The target is NADH-quinone oxidoreductase subunit 5 from Clostridia: MKLEKENIIELLNNKGVEVIDLYPTQIAVKVKKDNIINHLVYLKSIGFDHLSFICAVDFIDEGEFELVYHVWSYTHKIHILNKVRIDRNEPKIPTIVDLWEQAQFYEQEVHEFFGIVFEGNKDLSHLFLENWVDIPPLRKDFDTREFSIRLFDAIPNGGDR

The starting design is a 63-residue minibinder: NYYFYYKIMLHFLIKYEKTGKIDKGDIEEAKDIIEEAEEQGLSKDPDMKKLIDEVKEVLKKLE

Computed backbone of the complex, before any changes:
């Protein structure tokens, strides 16, 4: 059954989840590292079946990384951005590949560019920063657009343009 | 929010190019996001329009 945004907000508030931003189709929440897995399991149970992406922001002045787990519900037509702070000096968090297979790609990407370890993910090999000197001329996996999105994601507050 | 739509579509394109693995949820989200962005007039921006057109092209190939 479709839930309206206001119903979802009420459910999150009842579980003590801090709602920090609201837009017509978007909810942003802050979640503690120790609660992130249980939180995402819950969201999946109420219709957030799709993982849109995982990205990270480097809050170097605060000594933290902020992970963003972006989930979407086709049924509810609502996006939830789940923001989690982790210690930059011990950048570890459990993998979510058992919840969404697509997490494999995003966890590898985040690991490669930020050094964040997704515990339980056995295949955090590099996807983008393979040895550039040895890249064959016919390979099509280097893309300046990806480099631009990584710079954009690394800037606190995600750029306001 | 402009960058909200931009990020979703850009991540969609990068995943397609790097893995070729686009599932039904990816397709449905991309269609919904394009509709929302166009309804808000965001396609008037040339960079957003180029991104939307690229996602539409990929969606057409996946039919």
């Amino acid at each position: 059954m479709k839930l309206e945004k206001e119903n979802i907000i009420e459910l999150l508030n009842n579980k003590g989840v801090e709602v920090i931003d609201l837009y017509p189709t978007q909810i942003a929440v802050k979640v503690k590292k120790d609660n992130i897995i249980n939180h995402l399991v819950y969201l999946k149970s109420i219709g957030f079946d799709h993982l849109s992406f995982i990205c990270a922001v480097d809050f170097i002045d605060e000594g933290e990384f902020e992970l963003v787990y972006h989930v979407w519900s086709y049924t509810h037509k609502i996006h939830i951005l789940n923001k989690v702070r982790i210690d930059r000096n011990e950048p570890k968090i459990p993998t979510i590949v058992d919840l969404w297979e697509q997490a494999q790609f995003y966890e590898q990407e985040v690991h490669e560019f930020f050094g964040i370890v997704f515990e339980g993910n056995k295949d955090l090999s590099h996807l983008f920063l393979e040895n550039w000197v040895d890249i064959p001329p016919l390979r099509k996996d280097f893309d300046t657009r990806e480099f631009s999105i990584r710079l954009f994601d690394a800037i606190p507050n995600g750029g306001d343009r | 929010n402009y960058y909200f739509y931009y990020k979703i579509m850009l991540h969609f394109l990068i995943k397609y190019e790097k893995t070729g693995k686009i599932d039904k949820g990816d397709i449905e989200e991309a269609k919904d996001i394009i509709e929302e962005a166009e309804e808000q007039g965001l396609s008037k921006d040339p960079d957003m329009k180029k991104l939307i057109d690229e996602v539409k092209e990929v969606l057409k190939k996946l039919e």

The binder's first two helices cover a site rich in aromatic rings, including target F53, H70, W72 and H79 on strands and F105 and Y106 on a helix. All structures and outcomes here are computed, and none has been checked by experiment.

## Variant 1

What does K15→R + E29→D do to the starting design?

Prediction: The modelled interface deteriorates sharply. Binder K15 originally hydrogen-bonds to target Q102 and Y106, and binder E29 to target S52 and H79. The variant has no reliable placement. Both charges are preserved, so side-chain length or shape may matter.

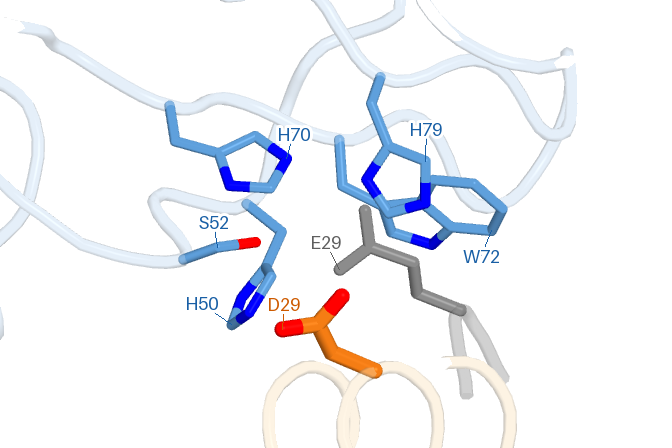
E29→D near target S52 and H79, with the old side chain gray, the new one orange and target residues blue. Only one of the repeated predictions is pictured each time, with dashes for its possible hydrogen bonds; the text counts only contacts that most of the models share.

## Variant 2

How does L13→I + K18→E fare?

Prediction: It scores far below the starting design. Binder position 13 hardly meets the target. At 18, glutamate still lies against target F105 and F128 but loses lysine's salt bridge to target E146. The binder shifts, perhaps through charge repulsion.

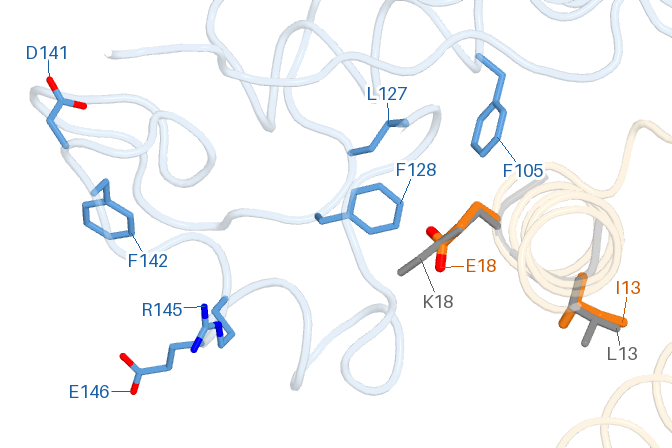
K18→E and L13→I with target F105, F128, R145 and E146.

## Variant 3

What about Y6→R + I14→R + K15→Y + E17→R?

Prediction: The calculation favors it, and all four substitutions carry forward. Binder R14 trades isoleucine's contacts with target E146 and I149 for a salt bridge to E109 and contact with F128. Binder Y15 gives up lysine's hydrogen bonds but sets a ring against target Q102, F105 and Y106. Either could explain the gain, whereas binder positions 6 and 17 make no lasting contact.

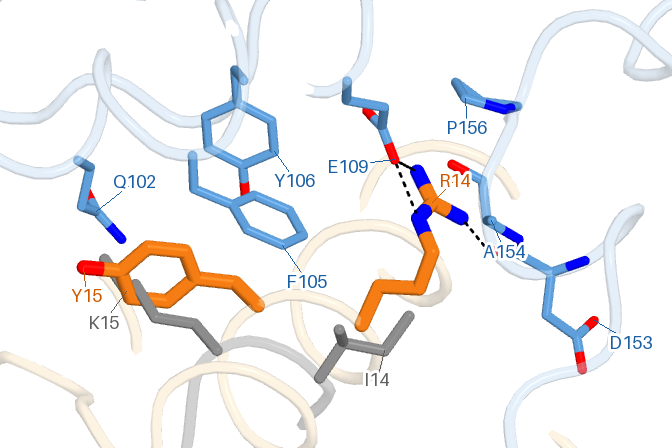
I14→R and K15→Y with target Q102, F105, Y106 and E109.

## Variant 4

Where does F4→I + K7→I + I8→M + Y15→H lead?

Prediction: It is expected to diminish binding greatly. Beforehand, binder F4, K7 and I8 rest on the target's strands, and binder Y15 meets target F105 and Y106. No dependable arrangement emerges afterward, possibly because two large rings give way to smaller side chains.

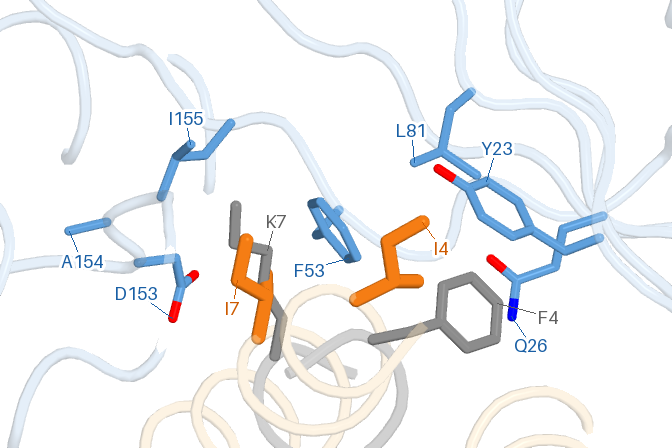
K7→I and F4→I with target Q26, F53 and L81.

## Variant 5

How does K18→V + K61→R compare?

Prediction: It scores below the best design so far. Binder K18 touches target L127 and hydrogen-bonds to its backbone, while the shorter valine retains only the contact with target F105. Binder position 61 is off the interface, making lost reach the likelier cause.

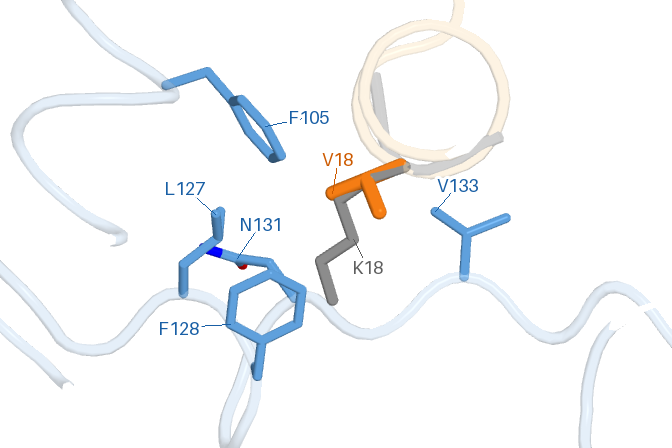
K18→V near target F105 and L127, with the old binder overlaid on the new pose.

## Variant 6

What follows from K7→F + R17→D + G25→H + D26→S?

Prediction: The calculation strongly disfavors it. Binder F7 adds contact with target C55, and binder H25 meets target D49 and H50. However, binder S26 lacks aspartate's hydrogen bond to target Q102, the binder moves, and its K18 loses the bond to target L127. The added packing apparently cannot compensate.

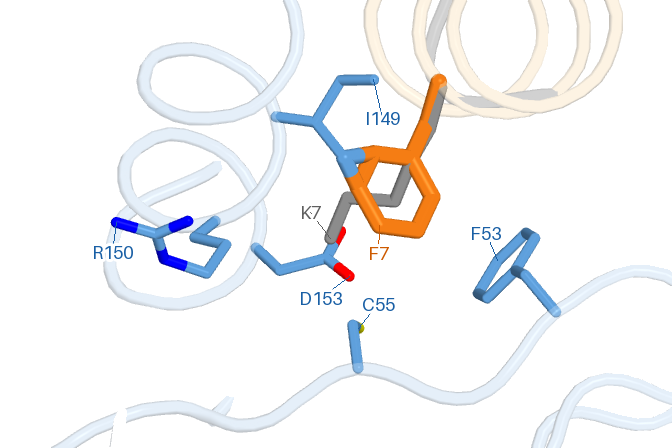
K7→F near target F53 and C55, with the old binder overlaid on the new pose.

## Variant 7

What is the effect of R6→E + Y16→R?

Prediction: The modelled interface deteriorates severely. Neither original binder residue holds a stable target contact, yet the variant cannot be placed with confidence. The contacts do not explain this.

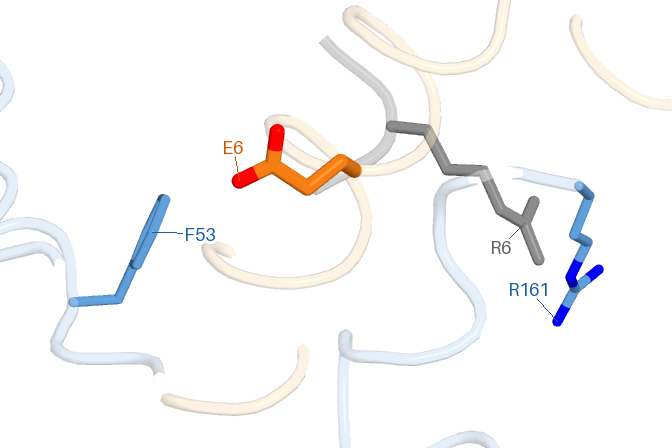
R6→E with target F53 and R161, the variant overlaid on the earlier pose.

## Variant 8

How does the calculation treat H11→F + E28→L?

Prediction: The pair is predicted to boost binding, and both are kept. Binder F11 retains histidine's contacts with target F53 and Y106 and adds C55. Binder L28 lies against target W72 and Y74, as glutamate did. Nonpolar side chains plausibly suit these aromatic patches, although binder K18 loses its bond to target L127.

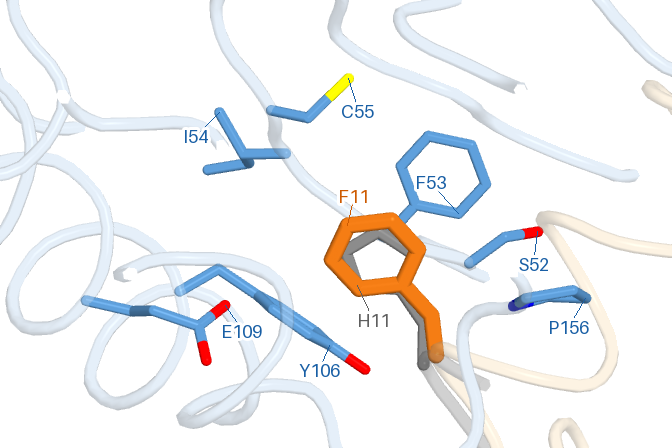
H11→F among target F53, C55 and Y106.

## Variant 9

What happens with F4→Y + T19→I?

Prediction: This scores far below the best design so far, with no trustworthy placement. Binder F4 had nestled against target Q26, H70 and H79, and binder T19 against target F105. Tyrosine's hydroxyl may not fit, though its effect cannot be separated from isoleucine's.

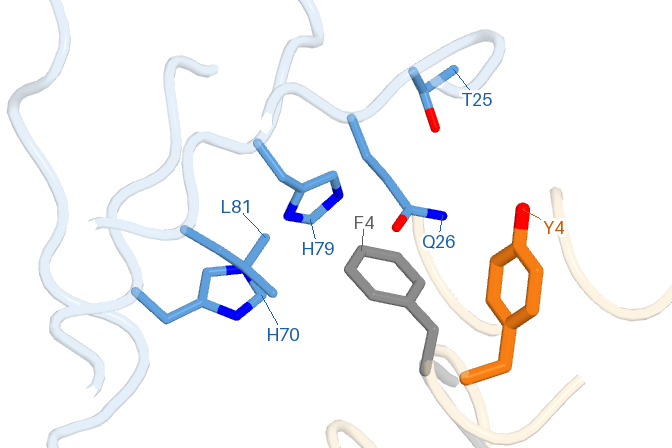
F4→Y near target Q26, H70 and H79, the variant overlaid on the earlier pose.

## Variant 10

And R6→K + L10→I?

Prediction: The modelled interface holds about level, and neither is adopted. Binder position 6 loses a glancing contact with target I155, and position 10 leaves target A154, suggesting that these contacts are dispensable.

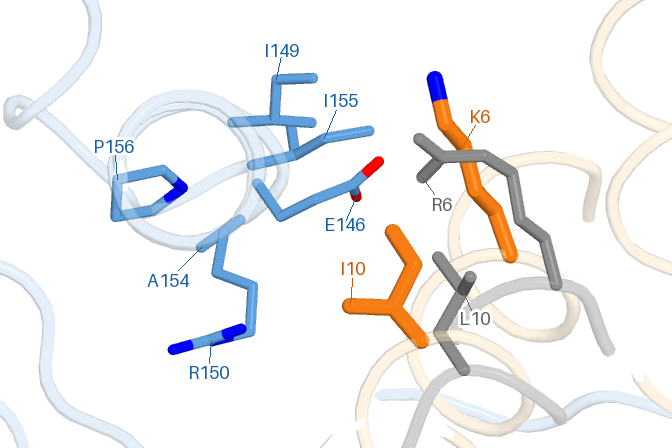
R6→K and L10→I with target A154 and I155.

## Variant 11

What comes of D26→Y + D32→V?

Prediction: Binding is predicted to diminish markedly. Binder Y26 exchanges hydrogen bonds to target H50 and Q102 for one to Y106. Binder V32 still touches target W72 but cannot form aspartate's salt bridge to K77. One or both acids probably help secure the second helix.

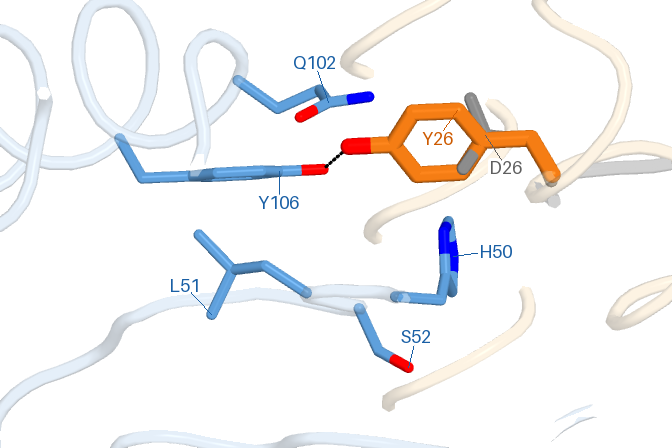
D26→Y beside target H50, Q102 and Y106.

## Variant 12

Where does Y15→F + L28→M land?

Prediction: It is disfavored by the calculation. Both binder positions keep their partners, so their contacts offer little explanation. Elsewhere, binder R14 loses packing against target E109, which may contribute.

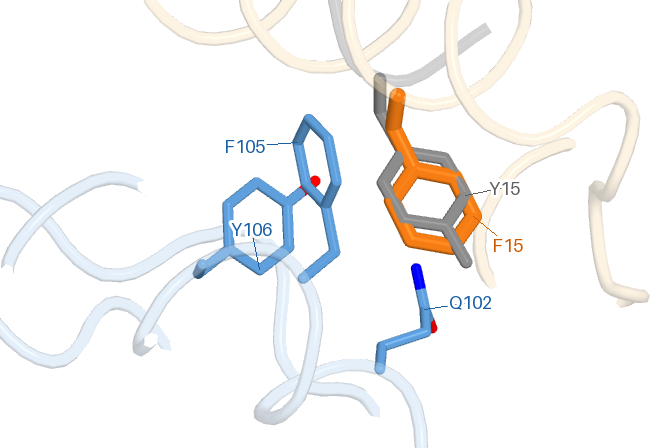
Y15→F with target Q102, F105 and Y106.

## Variant 13

How does F4→Y + I33→T turn out?

Prediction: The modelled interface deteriorates greatly. Binder Y4 keeps target Q26 but loses H70 and H79, binder position 33 loses its faint contact with target H79, and the binder shifts. Both variants containing Y4 fare badly, strengthening the suspicion that the hydroxyl is unwelcome.

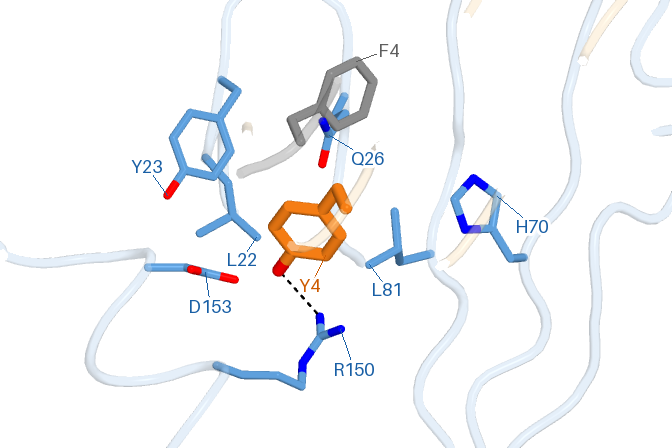
F4→Y with target Q26, H70 and L81.

## Variant 14

What does I8→T + L28→E bring?

Prediction: It scores roughly even with the best design so far, which stays in place. Binder T8 still meets target H70, and binder F4 gains target L81. Meanwhile, binder position 28 loses target W72, and binder D32 loses its bridge to target K77. Gains and losses may cancel.

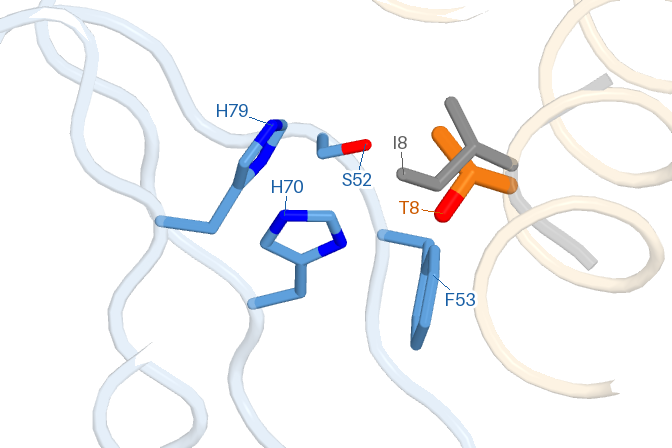
I8→T near target F53, H70 and H79.

## Variant 15

How about K7→L + L28→E?

Prediction: It is heavily disfavored by the calculation, and no convincing complex forms. Binder K7 had rested on target F53. Because glutamate at binder position 28 is tolerated in other designs, suspicion falls on replacing the long, charged lysine with branched leucine.

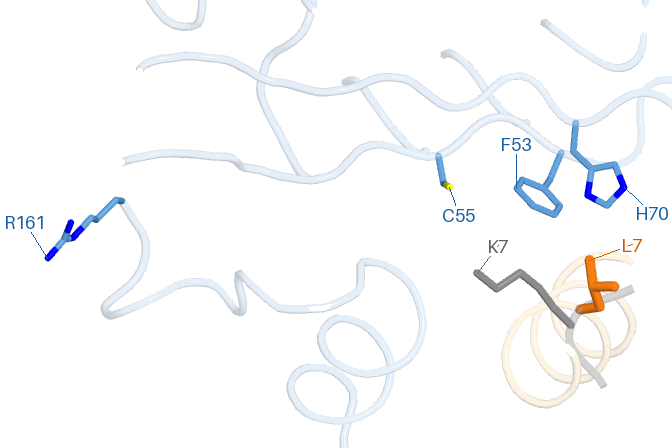
K7→L near target F53, C55 and H70.

## Variant 16

What results from I8→T + L10→M?

Prediction: The modelled interface improves, and both are kept. Binder T8 stays against target H70, while M10 only grazes target L151 in place of leucine's contact with A154. The new contacts arise elsewhere: binder F4 reaches target L81, binder I33 meets target H79, and binder E36 hydrogen-bonds to target T25. The first two also appear in variant 14, so the smaller threonine may let its neighbors settle closer, though it is never tested alone.

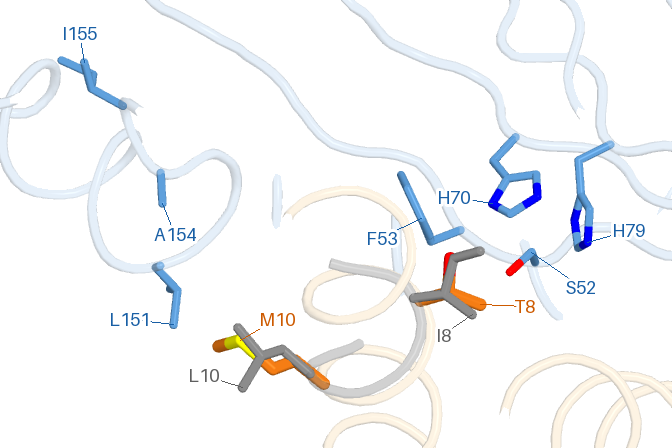
I8→T and L10→M with target H70, L151 and A154.

## What the target wants

The best design overall scores far above the start: NYYFYRKTMMFFLRYYRKTGKIDKGDILEAKDIIEEAEEQGLSKDPDMKKLIDEVKEVLKKLE

It carries Y6→R + I8→T + L10→M + H11→F + I14→R + K15→Y + E17→R + E28→L.

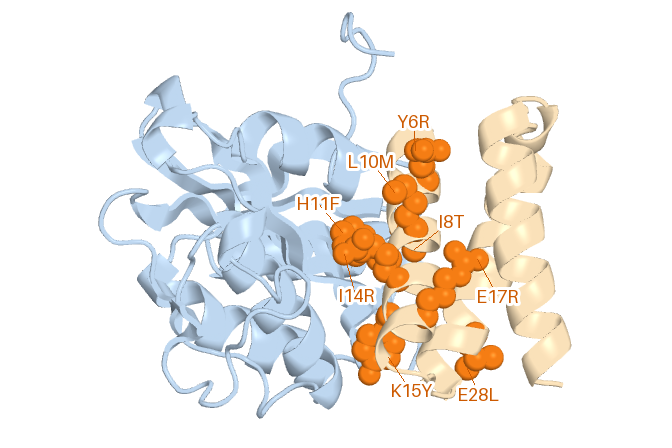
The final complex, with the target pale blue, the binder pale orange and changed side chains as orange spheres.

Every variant combines substitutions, so preferences at single positions are inferences. On the binder's first helix, the predictions favor a row of rings: F4 against target H70, H79 and L81, F11 against target F53, C55 and Y106, and Y15 against target F105 and Y106. Small T8 fits among them. Long, basic binder residues flank this row, with K7 bridging to target D153, R14 bridging to target E109, and K18 lying on target F105 and F128.

On the second helix, the predictions favor leucine at 28 against target W72 and Y74, surrounded by binder acids: D26 for target H50 and Q102, E29 for target H50, S52 and H79, and D32 for target K77. They disfavor variants that put tyrosine at binder position 4, make position 7 hydrophobic, shorten K18 or reverse its charge, or shorten or remove those acids.